# Mutating a nanobody against a hemerythrin-like protein

The target was a hemerythrin-like domain-containing protein from Pseudomonadota.

Target sequence: MQKFHLAWDESRHSLGIPSLDRQHRGMMDLVNELAEAVAHGCSYEQAHQQMEKILDFVADHFADEEALMRKHDFPGLKQHAAEHEKLLREAATLMETYDAGHADRALLITAFLTDCVENHILHEDRVVSQYFREQGIKAD

Starting nanobody, numbered sequentially along the chain: QVQLQESGGGLVQAGGSLRLSCAVSGISVSEVRVYWYRQAPGKQRELVAIIVTNGQTLYADSAKGRFTISRDNTKNTVYLQMDNLKPEDTAVYYCNAARPPDHYWGQGTQVTVSS

Co-folded model of the target and the binder:
């Protein structure tokens, strides 16, 4: 049986910004922990705690990205921040509906977080890293 | 614009196999999350399997070890291979594709497993 796992691929995922790359790897690790727990029939409490940890991490990550974009006058900051708000709101909604009687919610949240992490890196954050490269900005 | 069409259901004896297909038009299957759900008479609809945009898969406990979700980008189709079928697998099976904020549903295909 194929096991769910997000693997860091430097060529696909690296933005060339070490602090953001570390955070993205951390987010992938946390999602993998949730997926593993769900695959092994974790308790409601275990899944809920992991989901809360992931949301806190994502919120902190988004705040750091926005601060970096603001520091370097990234012209797409407003649109990028709006996407962050949308993703956080959708995640919060999924969390509010999670309870022990809806075991499939953990699978739905895992799938959502997977796409959020991968698509955000590959499509949204890459635009930021391209801008920094074009402007000669060496962000930490 | 986005349409999903399930096929491949039918009557099968316990222990048998079926492969369901979800043909997608109007969007690439590699750009959406695709879910299989099922609903038995008198029961709530339940999740069976998910394939996420990066191609990885997730399964409900009832499906693990017996069902396999897969995707063929050339045919723009998602499959549910169902092996070692049991009478409790009898249900209408639906595919669903997520393109937030929208979700698109097929009309369902009946699977009936006789003892």
């Amino acid at each position: 049986m194929q096991k769910f796992h997000l693997a860091w691929d430097e060529s696909r995922h690296s933005l060339g910004i070490p602090s953001l790359d570390r955070q993205h790897r951390g987010m992938m690790d946390l999602v993998n922990e949730l997926a593993e727990a769900v695959a092994h029939g974790c308790s409601y409490e275990q899944a809920h705690q992991q989901m809360e940890k992931i949301l806190d991490f994502v919120a902190d990550h988004f705040a750091d990205e926005e601060a970096l974009m603001r520091k370097h006058d990234f012209p797409g900051l407003k649109q990028h921040a709006a996407e962050h708000e949308k993703l956080l709101r959708e995640a919060a909604t999924l969390m509010e509906t999670y309870d022990a009687g809806h075991a499939d919610r953990a699978l739905l949240i895992t799938a959502f977080l997977t796409d959020c992490v991968e698509n955000h890196i590959l499509h949204e954050d890459r635009v930021v890293s391209q801008y920094f490269r074009e402007q000669g900005i060496k962000a930490d | 614009q986005v349409q999903l069409q399930e096929s491949g259901g039918g009557l099968v004896q316990a222990g048998g196999s079926l492969r369901l297909s979800c043909a997608v038009s109007g969007i690439s299957v590699s750009e959406v999350r695709v879910y299989w759900y099922r609903q038995a008479p008198g029961k709530q609809r339940e999740l069976v399997a998910i394939i996420v945009t990066n191609g990885q898969t997730l399964y409900a406990d009832s499906a693990k070890g017996r069902f396999t979700i897969s995707r063929d980008n050339t045919k723009n189709t998602v499959y549910l291979q169902m092996d070692n079928l049991k009478p409790e697998d009898t249900a209408v099976y639906y595919c669903n594709a997520a393109r937030p904020p929208d979700h698109y549903w097929g009309q369902g295909t009946q699977v009936t497993v006789s003892s």

All structures and binding effects described here came from computation, not from measurement.

## Round 1

The mutations I50F, L58P and Y59F were made together in the binder's CDR2. Ile50 had rested against the target's Leu107, Leu108 and Ala111, and Leu58 against its Phe4, Leu107, Thr110 and Ala111, while Tyr59 only grazed its Leu107.

The combination was predicted to diminish binding severely and was discarded. The variant could not be placed reliably on the target. A bulkier ring at 50 may have crowded the interface, or proline may have distorted the backbone at 58, but the effects could not be separated.

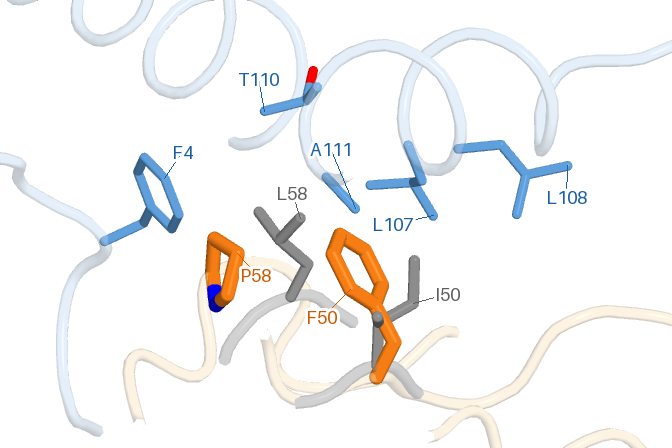
L58P and I50F overlaid on the earlier pose near target Phe4, Leu107, Leu108 and Ala111, with old side chains gray, new ones orange and target residues blue. Throughout, dashed lines are the polar contacts of just the one model drawn; the text goes by what most predictions agree on, which may be fewer bonds.

## Round 2

Q56E exchanged an amide for a carboxylate in CDR2. The binder's Gln56 had lain against target Phe4 and hydrogen-bonded to the backbone of target His5.

This variant scored far below the starting design, which was retained. No dependable binding pose emerged. Glutamate resembles glutamine in shape, but its charged side chain cannot donate a hydrogen bond and is costly to remove from water. Either difference could have mattered here.

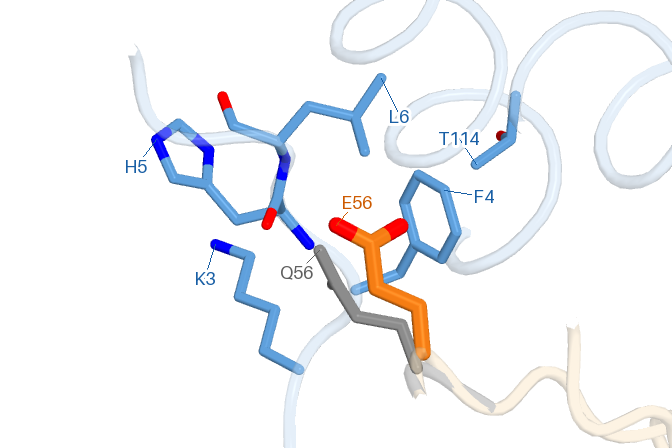
Q56E overlaid on the earlier pose beside target Lys3, Phe4, His5 and Leu6.

## Round 3

V52I and L58F in CDR2 were combined with P100L in CDR3. Val52 had touched target Ala111, Leu58 had sat among target Phe4, Leu107, Thr110 and Ala111, and Pro100 had lacked a consistent partner.

Together they were expected to enhance affinity, and the variant became the best design so far. Ile52 reached target Phe4, Thr114 and Asp115 as well as Ala111, Phe58 met target Gln2, Phe4 and Leu107, and Leu100 found target Glu90 and Phe112. Hydrogen bonds formed from binder Asn54 to target Glu118 and from the backbone of binder Tyr59 to target Gln2, although binder Leu47 and Ile50 lost some contacts. Broader coverage of the target probably helped, but no single mutation could be credited.

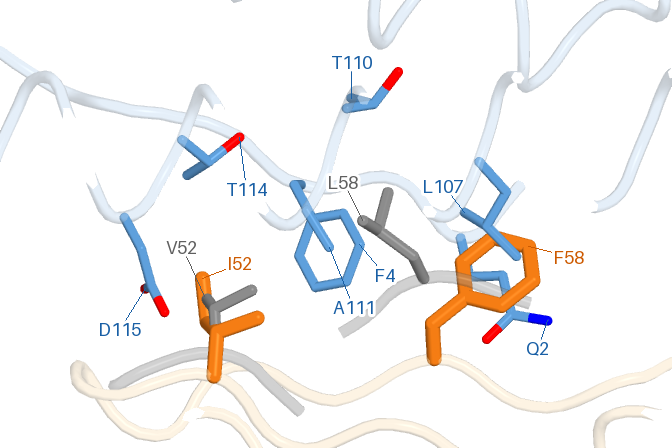
L58F and V52I with target Gln2, Phe4, Leu107, Ala111, Thr114 and Asp115.

## Round 4

I52M put a longer, unbranched side chain in place of the binder's Ile52, which had nestled against target Phe4, Ala111, Thr114 and Asp115.

The mutation was predicted to be highly damaging, so isoleucine stayed. There was no trustworthy pose from which to read new contacts. Since both residues are hydrophobic, the site plausibly preferred the compact, less flexible shape of isoleucine.

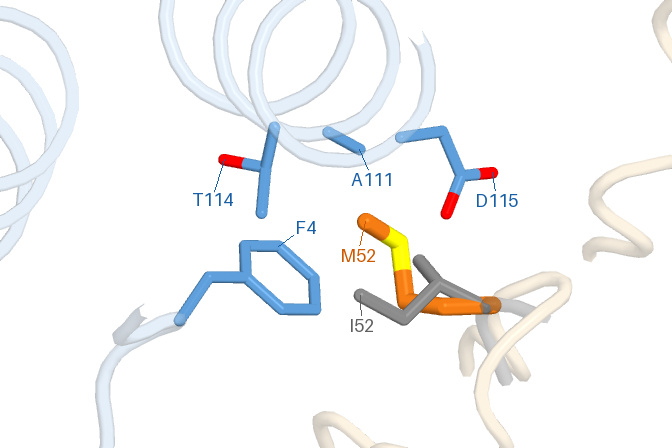
I52M with target Phe4, Ala111, Thr114 and Asp115.

## Round 5

V32L lengthened a CDR1 side chain that had made no lasting contact with the target.

The change was predicted to boost binding and was carried forward. Leu32 had no regular target partner either, but binder His103 gained a hydrogen bond to target Glu90, while binder Ile52 lost touch with target Ala111. The benefit was presumably indirect, perhaps through the way the binder's loops settled against one another.

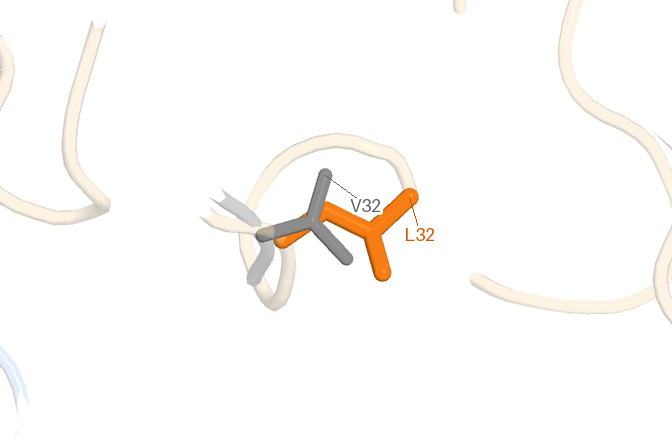
V32L, with no target residue near enough to be drawn.

## Round 6

F58A cut a CDR2 side chain back to a methyl group. The ring of Phe58 had leaned on target Gln2, Phe4 and Leu107.

By the score, the variant was inferior to the best design so far, and it was dropped. Ala58 touched target Phe4, Leu107 and Leu108, and the nanobody shifted on the target. Binder Arg33 and Tyr35 left target Ala111 and Leu108, respectively, and formed a salt bridge and a hydrogen bond with target Glu90. The loss may have reflected this rearrangement more than the missing ring itself.

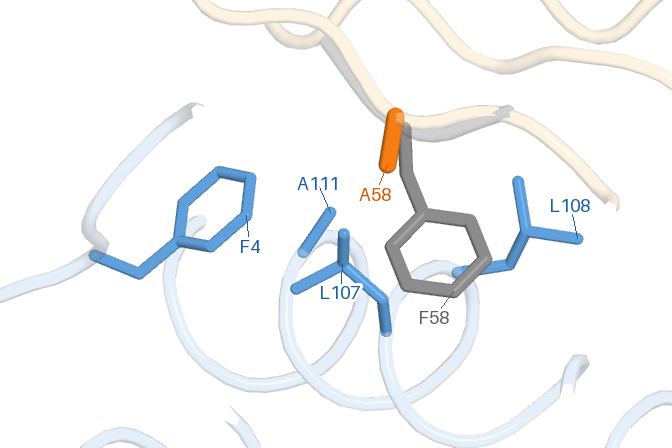
F58A near target Phe4, Leu107, Leu108 and Ala111, with the old binder overlaid on the new pose.

## Round 7

F58G removed the same side chain entirely, again taking away the ring that had met target Gln2, Phe4 and Leu107.

Glycine was predicted to be advantageous, and this became the best design so far. Gly58 only brushed those residues, but its neighbors adjusted. Binder Ile50 traded target Phe4 for Leu108, binder Ile52 regained target Ala111 as binder Arg33 lost it, and binder Tyr59 settled against target Gln2. Glycine may have allowed a backbone shape or a close approach that even alanine could not, so one small residue was a poor guide to another.

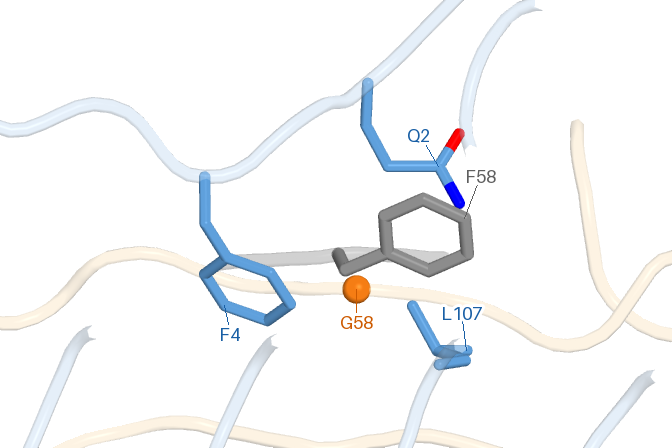
F58G with target Gln2, Phe4 and Leu107.

## Round 8

T53L replaced a small polar CDR2 residue with a hydrophobic one. Thr53 had sat against target Asp115, hydrogen-bonding to it through both backbone and side chain, and had also hydrogen-bonded to target Asn119.

The mutation was expected to reduce affinity and was not kept. Leu53 preserved the backbone bond and the contact with Asp115, but the side-chain bonds disappeared. Other contacts reshuffled, including a new hydrogen bond from binder Thr57 to target Gln2, yet these apparently did not make up for the lost hydroxyl.

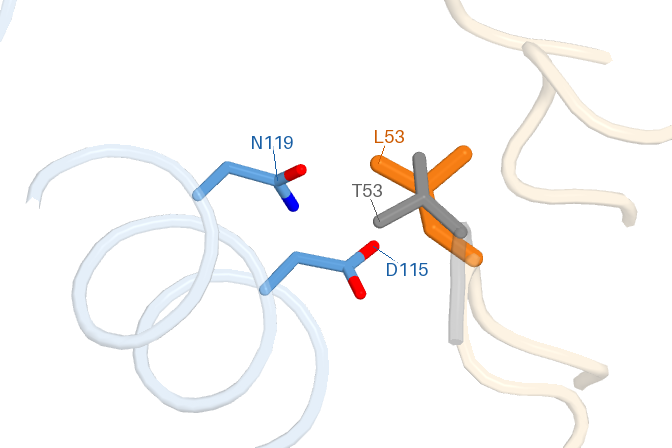
T53L with target Asp115 and Asn119.

## Round 9

L100V shortened the CDR3 leucine, which by then lay against target Lys86, Leu87 and Glu90.

The variant scored about level with the best design so far, and leucine remained. Val100 still touched target Lys86 and Leu87 and exchanged Glu90 for Phe112. This patch seemed able to accommodate either aliphatic shape.

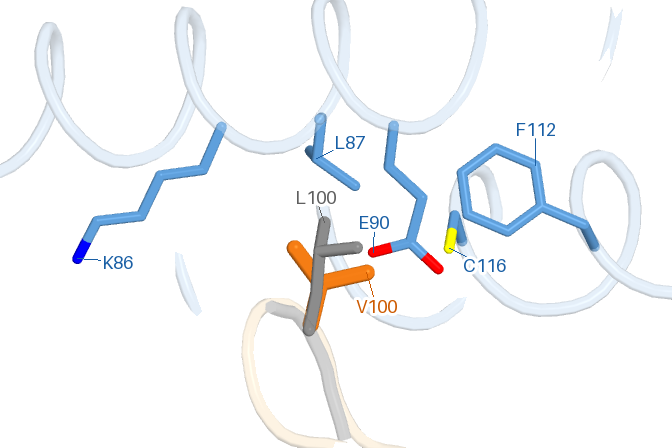
L100V with target Lys86, Leu87, Glu90 and Phe112.

## Round 10

I52V, Q56D and G58L were introduced together in CDR2. Ile52 had contacted target Phe4, Ala111, Thr114 and Asp115, Gln56 had engaged target Phe4 and the His5 backbone, and Gly58 had skimmed target Gln2, Phe4 and Leu107.

The set was expected to reduce affinity sharply and was rejected. No convincing complex was obtained. All three positions could have contributed, though an acid at 56 was a reasonable suspect, given the result with glutamate alone in round 2.

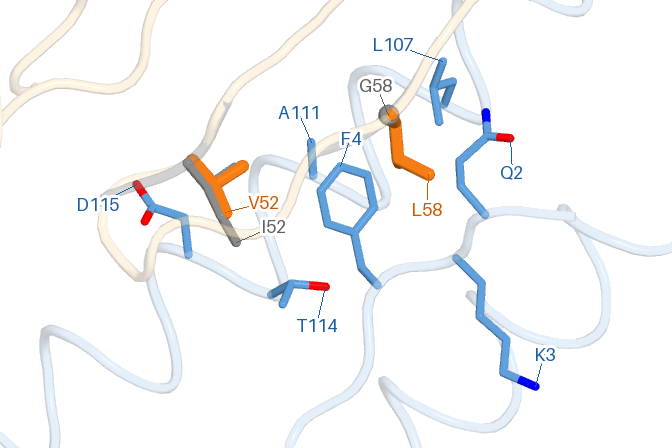
G58L and I52V overlaid on the earlier pose near target Gln2, Phe4, Leu107, Ala111 and Asp115.

## Round 11

Y59F, this time alone, removed the hydroxyl from binder Tyr59, which had rested on target Gln2 and made a backbone hydrogen bond to it.

The mutation was predicted to be tolerated, with no real gain, so tyrosine was kept. Phe59 lost both interactions and only grazed target Leu107. Binder Thr57 picked up a hydrogen bond to Gln2, which may have compensated.

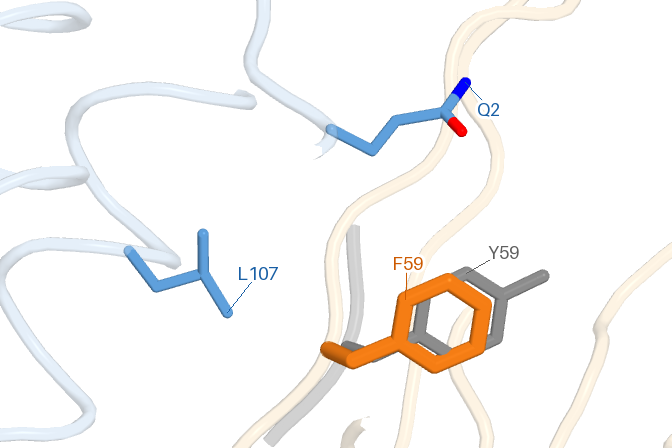
Y59F with target Gln2 and Leu107.

## Round 12

T53P, G58S and Y59R were combined in CDR2. Thr53 had hydrogen-bonded to target Asp115 and Asn119, Gly58 had lightly touched target Gln2, Phe4 and Leu107, and Tyr59 had engaged target Gln2.

This variant scored below the best design so far and was set aside. Pro53 still touched Asp115 but made none of the hydrogen bonds. Ser58 lay against Phe4 and Leu107, and Arg59 scarcely reached Gln2 and Leu107. Proline lacks both a hydroxyl and a backbone NH, a plausible cause, although it was not tested alone.

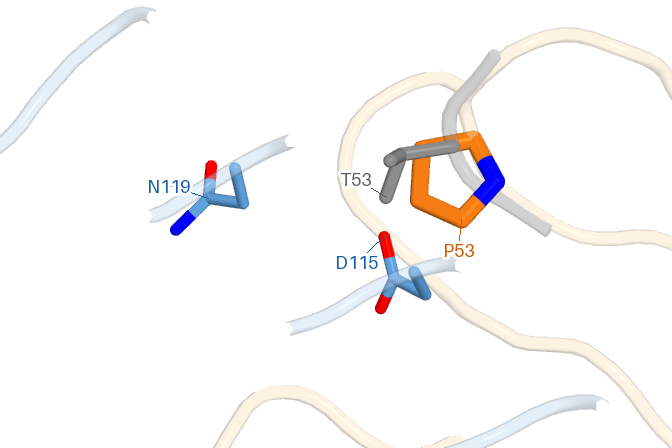
T53P with target Asp115 and Asn119.

## Round 13

P101I changed a CDR3 proline whose contact had been with target Lys86.

Predicted binding was essentially unchanged, and proline stayed. Ile101 spread across target Lys86, Leu87, Glu90 and Phe112, but binder Leu100 gave up Lys86, Leu87 and Glu90. One residue appeared to have taken over its neighbor's job, with little net benefit.

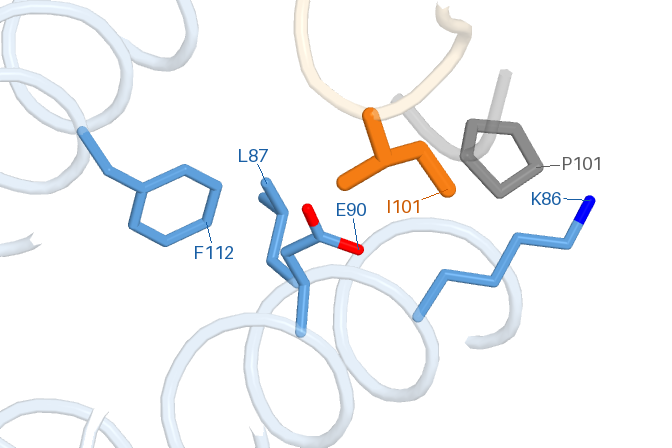
P101I with target Lys86, Leu87, Glu90 and Phe112.

## Round 14

T57E added a negative charge in CDR2, where Thr57 had made only glancing contact with target Gln2 and Phe4.

The charge was predicted to be tolerated but brought no advantage and was not adopted. Glu57 just brushed target Gln2, Lys3 and Phe4, while binder Tyr59 no longer rested on Gln2. Unlike position 56, this position was probably too loosely engaged for an acid to matter.

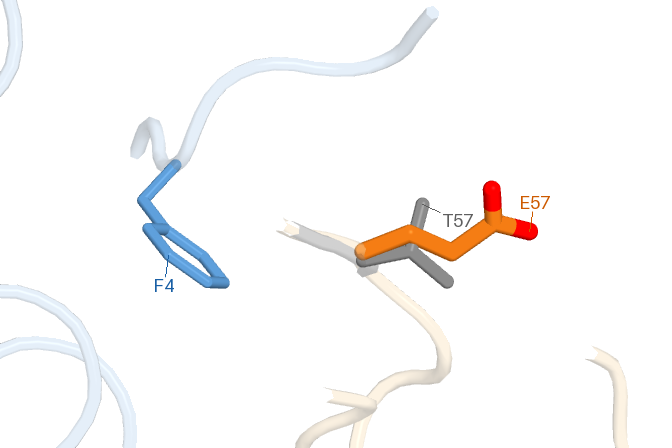
T57E beside target Phe4.

## Round 15

I52M was tried again, now in a binder carrying Leu32 and Gly58. As before, Ile52 had touched target Phe4, Ala111, Thr114 and Asp115.

Methionine was predicted to diminish binding, though less drastically than in round 4, and isoleucine was retained. Met52 touched the same target residues, so the contacts did not explain the loss. The cost of holding a flexible side chain still was one possibility.

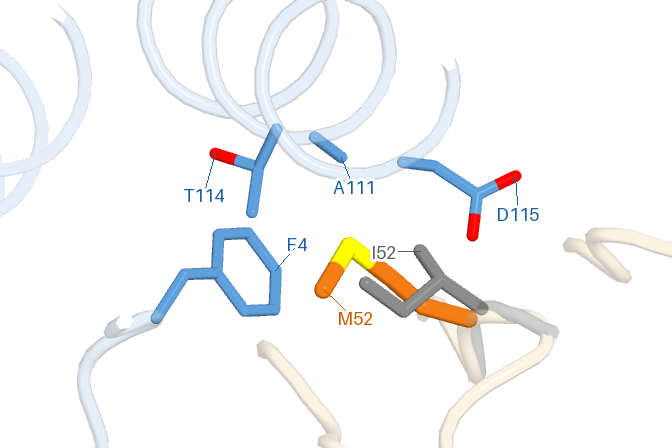
I52M among target Phe4, Ala111, Thr114 and Asp115.

## Round 16

T53I preserved the branching of binder Thr53 while replacing the hydroxyl that had bonded to target Asp115 and Asn119.

The variant was inferior by the score and was not carried forward. Ile53 touched both target residues and kept the backbone bond to Asp115, but made no side-chain hydrogen bonds. Together with the leucine result, this suggested that the hydroxyl mattered more than shape alone.

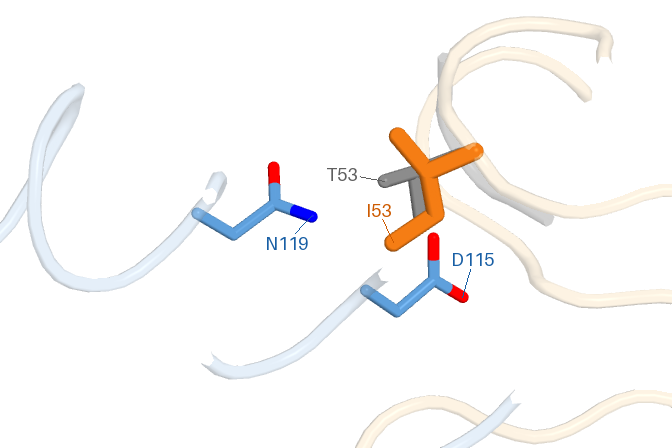
T53I with target Asp115 and Asn119.

## Round 17

T57F placed an aromatic ring where binder Thr57 had skirted target Gln2 and Phe4.

Affinity was expected to stay about the same, and threonine remained. Phe57 made only faint contact with the target's Met1 through Phe4, suggesting that the ring found nowhere to bury itself.

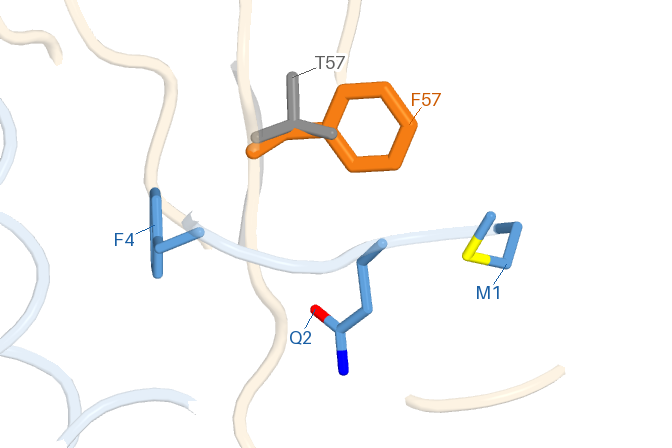
T57F with target Met1, Gln2 and Phe4.

## The final design and what the target favored

The best design overall came from round 7. It carried V32L, V52I, L58G and P100L, scored far above the starting nanobody and had a confidently predicted interface.

Final sequence: QVQLQESGGGLVQAGGSLRLSCAVSGISVSELRVYWYRQAPGKQRELVAIIITNGQTGYADSAKGRFTISRDNTKNTVYLQMDNLKPEDTAVYYCNAARLPDHYWGQGTQVTVSS

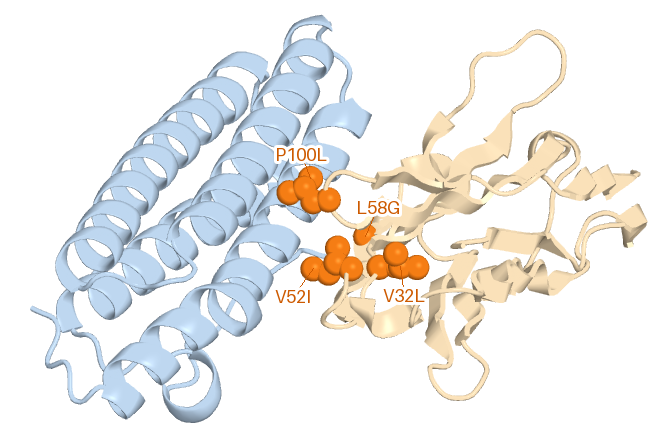
The whole final complex, with the target pale blue, the binder pale orange and the side chains that differ from the start as orange spheres.

The predictions favored a binder that covered the target's helical patch of Leu107, Leu108 and Ala111 with hydrophobic side chains. Binder Tyr35, Leu47, Ile50 and Ile52 did this, with Ile52 also reaching target Phe4. At 52, branched isoleucine was preferred to methionine. At 58, glycine did better than phenylalanine, whereas alanine did worse.

Beside that patch, the modelled interface used polar partners. Target Asp115 formed a salt bridge with binder Arg33 and hydrogen bonds with binder Thr53, whose hydroxyl also reached target Asn119. The amide of binder Gln56 held the target's His5 backbone. Binder Asn54 and His103 bonded to target Glu118 and Glu90, though they, like Arg33, were never mutated.

The predictions were more permissive at binder positions 57 and 59, and accepted the aliphatic substitutions at 100 and 101. They also favored leucine over valine at 32, away from direct contact. The changes to avoid were an acid at 56, methionine at 52 and any loss of the hydroxyl at 53.